# Editing a minibinder against a ferredoxin oxidoreductase subunit

The target is 2-oxoacid:ferredoxin oxidoreductase subunit gamma from unclassified Candidatus Omnitrophota.

Target sequence: MTGKIICSGFGGQGIMVMGKFLSYVALEGDKFTTYLPTYGAEVRGGTAHCMVTISDNEIYSPYIAEADAVIVMNEPSMRKFENRIKKEGLLIINKSLVNAKTKRDDLKIVEVPFTDIAAKLGNIKCANTVALGTYFSISSIASKKDIYSVLNKMLAGLRPEIFEVNQKAIEEGFSYDKPR

Starting minibinder: MEVELEIKDGNEVINFDVEGVEVELEPREKNGKPRAAVFLEKPPDDNYEIEVRIKVDGDVVRVTIRVTDLDEE

The predicted pose of the binder on its target:
Amino acid sequence: MTGKIICSGFGGQGIMVMGKFLSYVALEGDKFTTYLPTYGAEVRGGTAHCMVTISDNEIYSPYIAEADAVIVMNEPSMRKFENRIKKEGLLIINKSLVNAKTKRDDLKIVEVPFTDIAAKLGNIKCANTVALGTYFSISSIASKKDIYSVLNKMLAGLRPEIFEVNQKAIEEGFSYDKPR
Amino acid sequence: MEVELEIKDGNEVINFDVEGVEVELEPREKNGKPRAAVFLEKPPDDNYEIEVRIKVDGDVVRVTIRVTDLDEE
């Protein structure tokens, strides 16, 4: 399998952490991965993004021209990346901050209020973790065992409240998209 | 500029720089099957083309990283 994922949002929304988490989970699952963040003047202008490639096979480029999935945490990111998704690809949208609809009519669209969920959990900064939970639930790219192993490693040594809220955040993201 | 590394075993993180692009290479070995993650960090406002090739050759993972400065014509 090969998965090409772009994560994008405002600076300070933990976009780079999202990409590193994805890459570590891929590595935990015995896959190859590349992580390519994008910085520069555009970060001051509103968006940061990263490109993560995950594969059972050889990887030839970290750059993603056409993604399998895009996670957008704000409206500028949706506008920037909605045309960078393959036909029938996955667009995951932070409904808390994106009021507009994509102009694409050939995508799988998932809208979740990640920021509102994170705020209800007591830490708005974990919205990125909620979004990752949704991505993992839909993509089935990794086992829960590997996801939680990486989450626990990345949260090791942090204050207990930060640890607890991120565990709740990933679980909320994972369960939100399931029928009740 | 191009850098090639060959990883045979171990889990030691390898950090290096190619033309101002910071690279962190994280090898893994599980059940005799080598794996690697390549984390890239580039300087802000620089115009670079980055190529990364990760290839398995038997019990070895070969990682090739090429960085081209696009300010050159």
């Amino acid at each position: 399998m090969t998965g090409k994922i772009i994560c994008s949002g405002f600076g300070g929304q933990g976009i780079m952490v999202m990409g590193k988490f994805l890459s570590y989970v891929a590595l935990e699952g015995d896959k190859f991965t590349t992580y390519l963040p994008t910085y520069g003047a555009e970060v001051r202008g509103g968006t940061a993004h990263c490109m993560v490639t995950i594969s059972d096979n050889e990887i030839y480029s970290p750059y993603i021209a056409e993604a399998d999935a895009v996670i957008v945490m704000n409206e500028p990111s949706m506008r920037k990346f909605e045309n960078r998704i393959k036909k029938e690809g996955l667009l995951i949208i932070n409904k808390s901050l994106v009021n507009a609809k994509t102009k694409r009519d050939d995508l799988k669209i998932v809208e979740v209020p990640f920021t509102d969920i994170a705020a209800k959990l007591g830490n708005i900064k974990c919205a990125n973790t909620v979004a990752l939970g949704t991505y993992f639930s839909i993509s089935s790219i990794a086992s829960k065992k590997d996801i939680y192993s990486v989450l626990n490693k990345m949260l090791a040594g942090l204050r207990p409240e930060i640890f607890e809220v991120n565990q709740k955040a990933i679980e909320e993201g994972f369960s939100y998209d399931k029928p009740r | 500029m191009e850098v090639e590394l060959e990883i045979k075993d171990g889990n030691e993180v390898i950090n290096f720089d190619v033309e101002g692009v910071e690279v962190e290479l994280e090898p893994r070995e599980k059940n005799g099957k080598p794996r690697a993650a390549v984390f890239l960090e580039k300087p802000p406002d620089d115009n670079y083309e980055i190529e990364v090739r990760i290839k398995v050759d038997g019990d070895v993972v070969r990682v090739t990283i090429r960085v081209t400065d696009l300010d050159e014509e």

Nothing here is measured experimentally; all structures and binding effects are computed predictions.

## 1. p.Glu41Arg

Binder Glu41, on strand 4, forms a salt bridge with target Lys20 and a hydrogen bond with target Tyr39. With arginine, predicted affinity is lower, so the parent sequence stays. The mutant cannot be placed reliably on the target, plausibly because a positive side chain now faces the lysine.

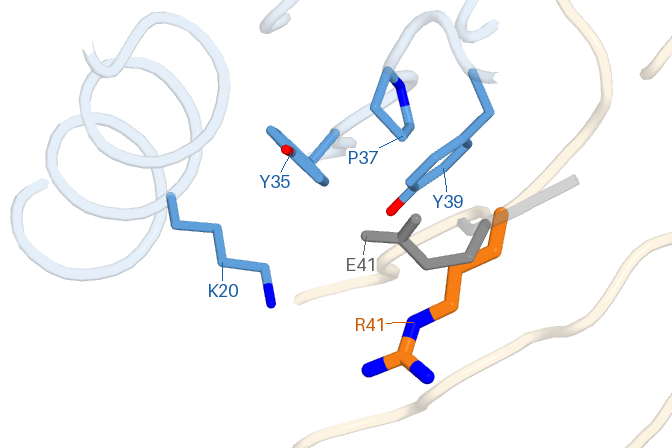
Close-up of p.Glu41Arg, with the old side chain gray, the new one orange, and target Lys20, Tyr35, Pro37 and Tyr39 blue. Here and below, any dashes link polar atoms that lie close in one sampled model; a bond that most other predictions lack is treated as absent in the text.

## 2. p.Val56Glu

On strand 5, binder Val56 rests against target Phe32. The edit is predicted to be beneficial and joins the parent sequence. Glutamate only grazes the ring, so the contacts do not explain the gain.

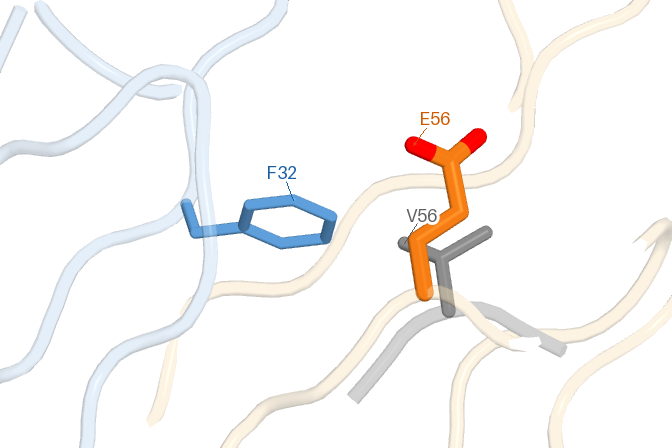
The p.Val56Glu edit beside target Phe32.

## 3. p.Lys30Arg + p.Lys55Val

Binder Lys30 (strand 3) touches target Asp30, and binder Lys55 (strand 5) touches target Glu58. Predicted binding is stronger, and both edits are kept.

Arginine adds a salt bridge to the aspartate, valine retains the glutamate contact, and binder Ile50 gains a backbone hydrogen bond to target Tyr63. Better charge pairing or valine's preference for strands could contribute, but neither edit is tested alone.

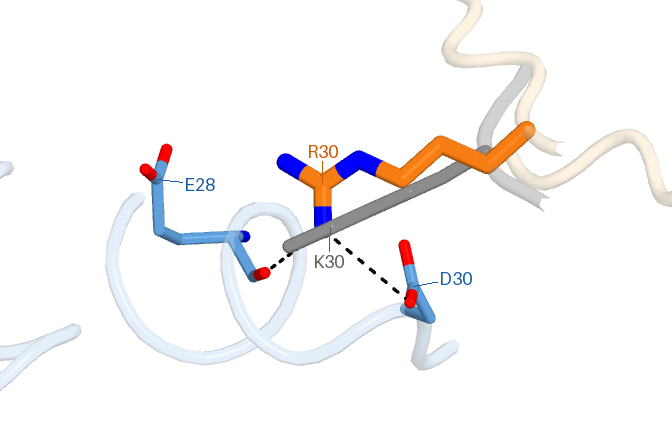
The p.Lys30Arg edit with target Glu28 and Asp30.

## 4. p.Ala36Val

Binder Ala36, on strand 4, hydrogen-bonds backbone to backbone with target Thr33. Valine gives higher predicted affinity and is carried forward.

The backbone bond persists, binder Arg28 gains contact with target Glu28 and a salt bridge to target Asp30, and binder Glu56 settles against target Phe32. A compact, β-branched residue may steady the pairing strand and help its neighbours engage.

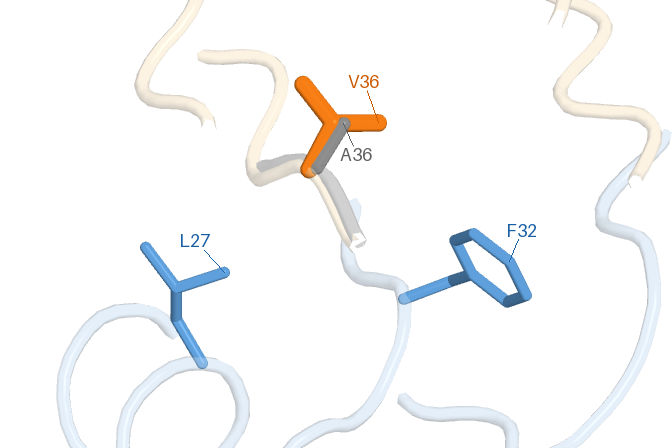
The p.Ala36Val edit near target Leu27 and Phe32.

## 5. p.Leu5Val

Binder Leu5 sits on strand 1 without lasting target contact. Shortening it is predicted to be neutral, and leucine stays. Valine also remains off the interface, and a new contact between binder Val38 and target Thr34 brings no evident benefit.

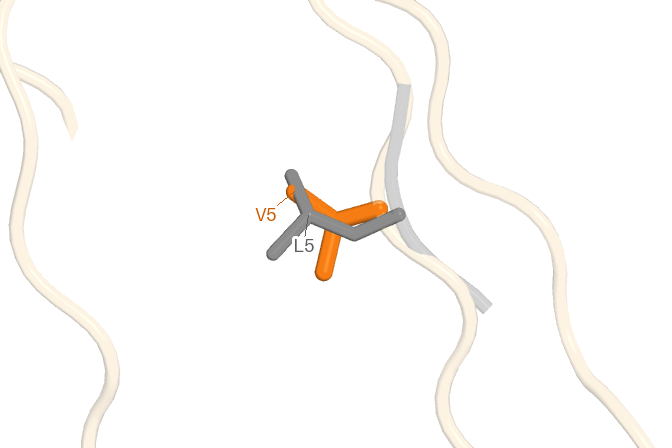
The p.Leu5Val edit, with no target residue close enough to draw.

## 6. p.Pro43Lys

Binder Pro43 lies in a loop and has no regular partner on the target. Predicted affinity is essentially unchanged, so the edit is dropped. Lysine finds no partner either, which probably explains the result, although binder Glu26 gains a hydrogen bond to target Tyr24.

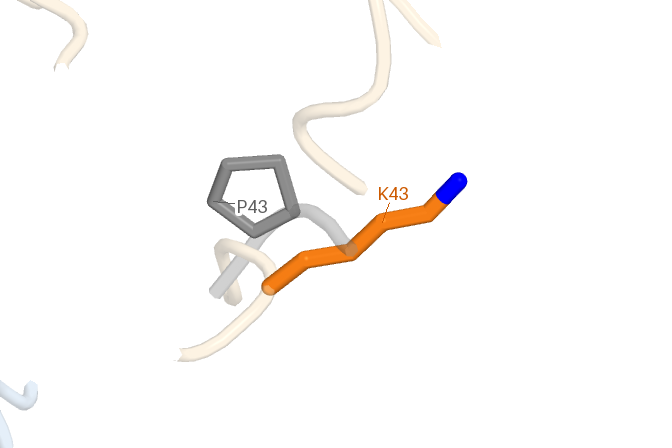
The p.Pro43Lys edit, with no target residue in drawing range.

## 7. p.Arg30Met + p.Arg35Met + p.Leu40Val + p.Glu41Gly

Binder Arg30 forms a salt bridge with target Asp30 and hydrogen-bonds to the backbone of target Glu28. On strand 4, binder Arg35 bonds to the backbone of target Asp30, binder Leu40 touches target Leu36 and Pro62, and binder Glu41 pairs with target Lys20. Predicted binding is much weaker, and the parent sequence stands.

The methionines keep their packing but cannot replace the arginines' polar bonds. Valine no longer reaches target Pro62, and glycine gives up the lysine salt bridge. These losses probably add up, though their shares are unknown.

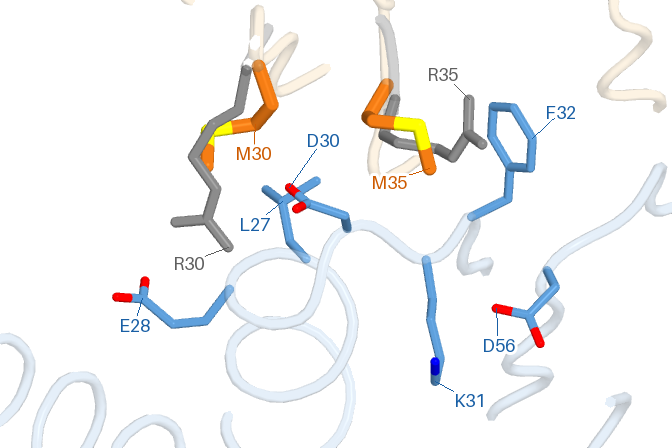
The p.Arg30Met + p.Arg35Met edits with target Glu28, Asp30, Lys31 and Phe32.

## 8. p.Val52Ala

Binder Val52, on strand 5, contacts target Thr34 and Pro62 and shares a backbone hydrogen bond with target Ser61. Alanine is predicted to be neutral and is not adopted here. Of those contacts only the proline remains, but binder Val38 now meets target Thr34, perhaps compensating.

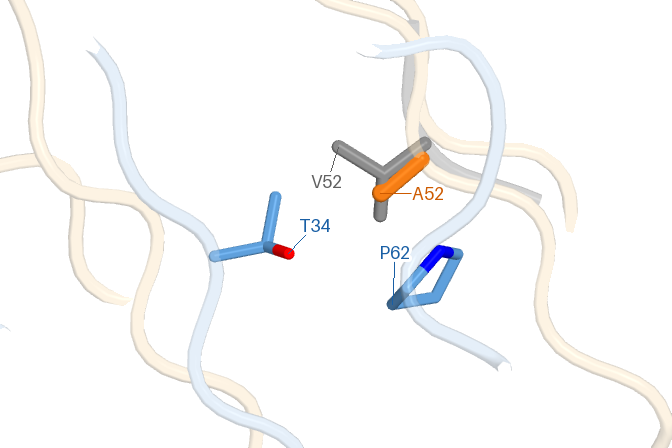
The p.Val52Ala edit with target Thr34 and Pro62.

## 9. p.Arg28Trp

On strand 3, binder Arg28 lies against target Leu27 and forms salt bridges with target Glu28 and Asp30, close to the like-charged target Lys153. Predicted affinity is far lower with tryptophan, so arginine stays.

The ring touches target Tyr24, Leu27, Glu28 and Lys153, but the salt bridges vanish, as does the backbone bond between binder Val36 and target Thr33. Extra packing seems a poor trade for charge pairing, and the bulk may disturb the adjacent strand.

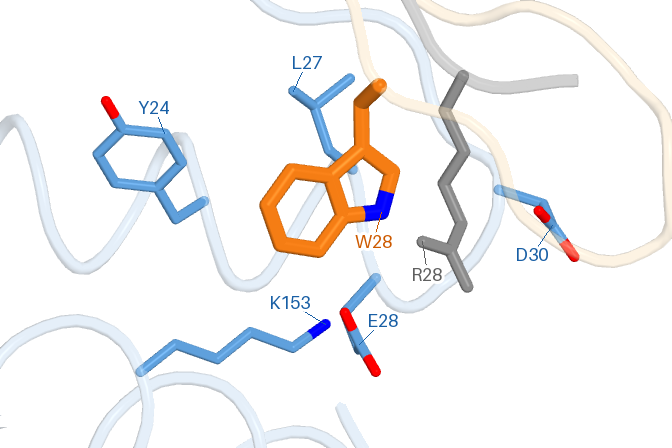
The p.Arg28Trp edit among target Tyr24, Leu27, Glu28, Asp30 and Lys153.

## 10. p.Arg35Glu + p.Val36Lys

Binder Arg35 lies along target Asp30, Lys31 and Phe32, while binder Val36 pairs with the backbone of target Thr33. This mutant is predicted to be strongly deleterious and is discarded.

No dependable bound arrangement emerges. Glutamate cannot donate arginine's hydrogen bond and may repel the aspartate, while lysine may support the strand less well than valine. Either could be responsible.

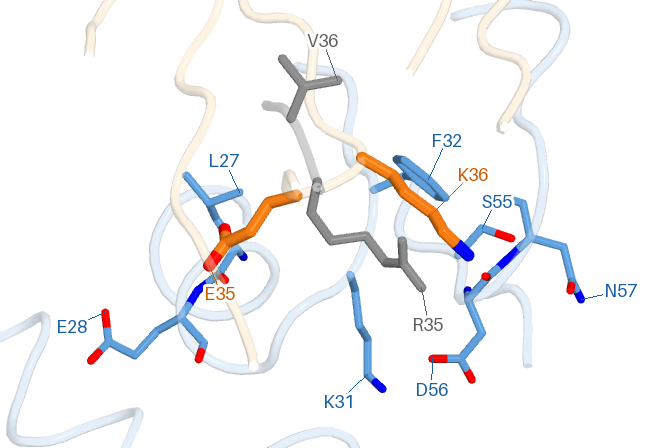
The p.Arg35Glu + p.Val36Lys mutant overlaid on the earlier design's pose, near target Leu27, Lys31, Phe32 and Asp56.

## 11. p.Ala37Arg + p.Phe39Met + p.Glu51Gly + p.Glu56Asp

On strand 4, binder Ala37 touches target Leu27, and binder Phe39 nestles among target Lys20, Ser23, Tyr24 and Tyr35. On strand 5, binder Glu51 brushes target Pro62, and binder Glu56 meets target Phe32. Predicted binding is far weaker, and none of the edits is kept.

The modelled complex is too uncertain to assign contacts. Crowding by arginine, loss of the aromatic ring and a strand loosened by glycine are all possible causes.

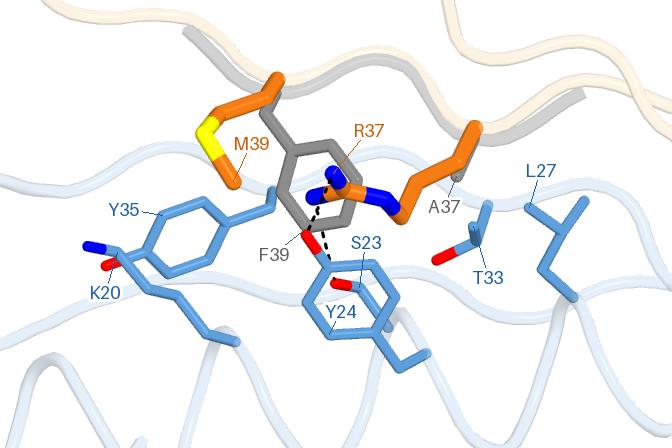
The p.Ala37Arg + p.Phe39Met edits with target Lys20, Ser23, Tyr24, Leu27 and Tyr35.

## 12. p.Arg53Lys

Binder Arg53, on strand 5, leans on target Tyr60. The swap leaves predicted affinity about level, and the parent sequence is retained. Lysine makes the same contact, suggesting that either long, positive side chain can serve.

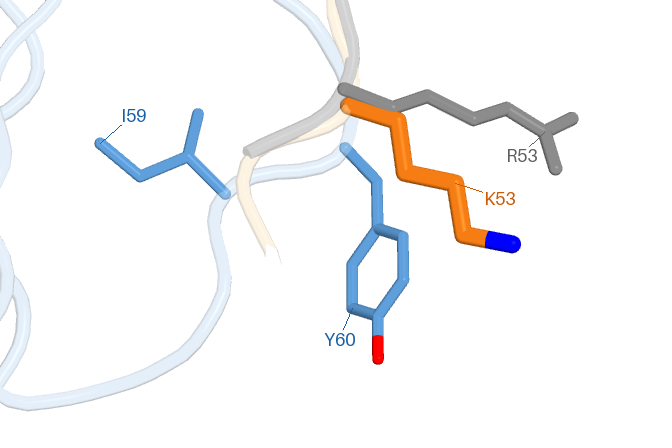
The p.Arg53Lys edit beside target Ile59 and Tyr60.

## 13. p.Val36Phe

Binder Val36 engages target Thr33 through its backbone. Phenylalanine is predicted to be highly deleterious, so valine remains.

The ring reaches target Phe32, but the backbone bond is lost and binder Ala37 leaves target Leu27. A side chain this large probably pushes the strand out of position.

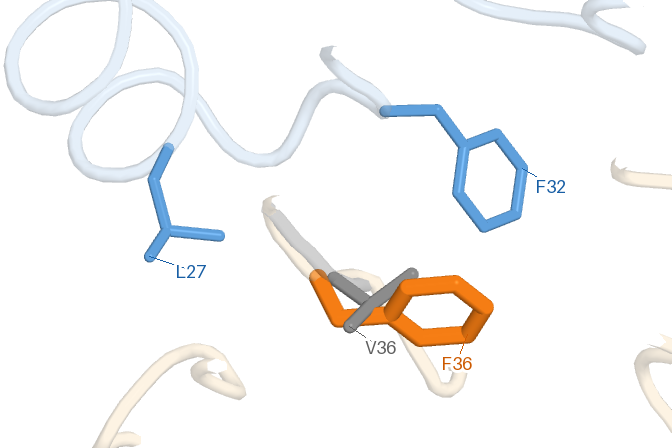
The p.Val36Phe edit near target Leu27 and Phe32.

## 14. p.Pro34Leu + p.Lys42Pro + p.Val52Ala + p.Arg53Lys

Binder Pro34 (strand 4) and Lys42 (a loop) only skim target Phe32 and Tyr39, respectively. Binder Val52 contacts target Thr34, Ser61 and Pro62, and binder Arg53 contacts target Tyr60. Predicted affinity is higher, and all four edits enter the parent sequence.

The new proline sits against target Leu36 and Pro37, while the new leucine stays peripheral. Alanine keeps target Ser61 and Pro62, lysine keeps target Tyr60, and binder Val38 and Ile54 take over target Thr34. Since p.Val52Ala and p.Arg53Lys are each predicted to be neutral alone, the proline's packing is an appealing explanation, but no mutant isolates it.

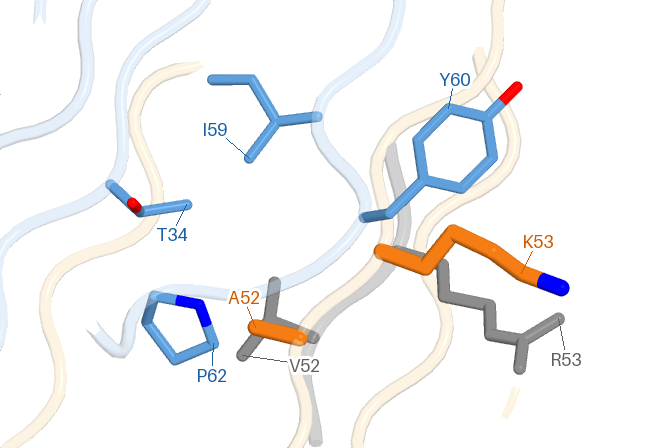
The p.Val52Ala + p.Arg53Lys edits with target Thr34, Ile59, Tyr60 and Pro62.

## 15. p.Thr68Ser

Binder Thr68, on strand 6, makes no sustained contact with the target. Predicted binding hardly changes, and threonine stays. Serine is equally uninvolved, so the missing methyl group probably matters little.

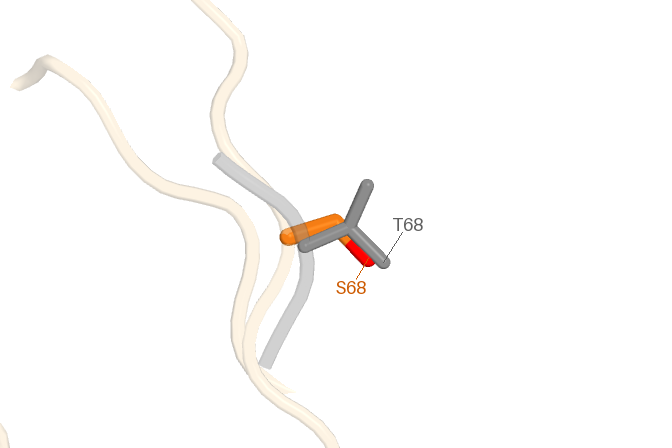
The p.Thr68Ser edit, with no target residue near enough to show.

## 16. p.Glu12Lys

Binder Glu12 occupies a loop outside the interface. Reversing its charge is predicted to be neutral, and the edit is left out. Lysine makes no persistent target contact either, so there is apparently no pairing to gain or lose.

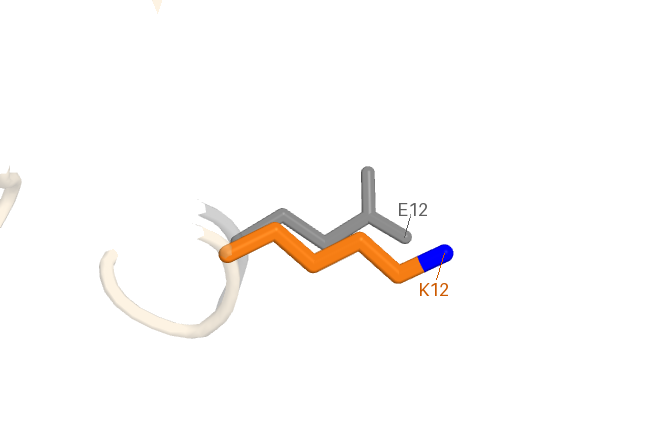
The p.Glu12Lys edit, too far from target residues for any to appear.

## 17. p.Phe39Gln + p.Leu40Phe + p.Glu51Trp + p.Lys53Glu

Binder Phe39 contacts target Lys20, Ser23, Tyr24 and Tyr35, and binder Leu40 contacts target Tyr35, Leu36 and Pro62. Binder Glu51 grazes that proline, and binder Lys53 rests on target Tyr60. The combination has much lower predicted affinity and is rejected.

Glutamine hydrogen-bonds to target Ser23 but loses target Lys20, and tryptophan bonds to the backbone of target Tyr60. The other two positions keep their partners. Elsewhere, binder Val38 and Ile54 lose target Thr34, and binder Glu56 loses target Phe32. The new hydrogen bonds apparently cannot offset the poorer packing, though no single edit can be blamed.

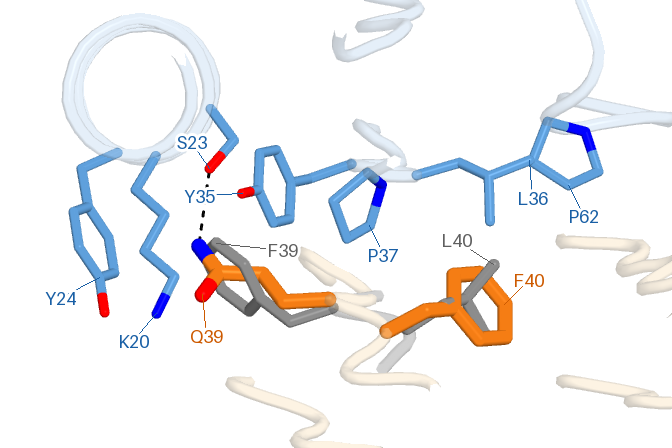
The p.Phe39Gln + p.Leu40Phe edits with target Lys20, Ser23, Tyr24, Tyr35, Leu36 and Pro62.

## The best design and what the predictions favor

Mutant 14 is the best overall, with far stronger predicted binding than the start and a confidently modelled interface. It carries p.Lys30Arg + p.Pro34Leu + p.Ala36Val + p.Lys42Pro + p.Val52Ala + p.Arg53Lys + p.Lys55Val + p.Val56Glu.

Final sequence: MEVELEIKDGNEVINFDVEGVEVELEPRERNGKLRVAVFLEPPPDDNYEIEAKIVEDGDVVRVTIRVTDLDEE

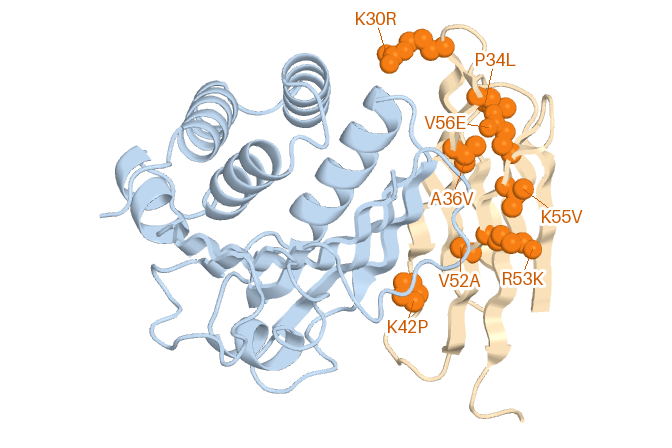
The final complex, with the target pale blue, the binder pale orange and side chains that differ from the start as orange spheres.

The predictions favor a binder built on backbone pairing: binder positions 36, 38 and 40 with target Thr33 and Tyr35, and binder positions 52 and 54 with target Ser61 and Ile59. Compact, β-branched valine is the best residue tried at binder position 36.

Around that frame, the favored design places binder Ala37 against target Leu27, aromatic Phe39 between the target's helix and strand, and binder Leu40 and Pro42 against target Leu36. Binder Arg28, Arg30 and Arg35 engage the acidic patch around target Glu28 and Asp30, while binder Glu41 answers target Lys20. On binder strand 5, position 52 accepts valine or alanine, 53 accepts arginine or lysine, and 56 does better with glutamate than valine.

The predictions argue against bulky aromatics at binder positions 28 and 36 and a positive charge at 41. Combined edits also caution, less specifically, against replacing binder Arg35 or Phe39. Single edits away from the interface offer little predicted gain.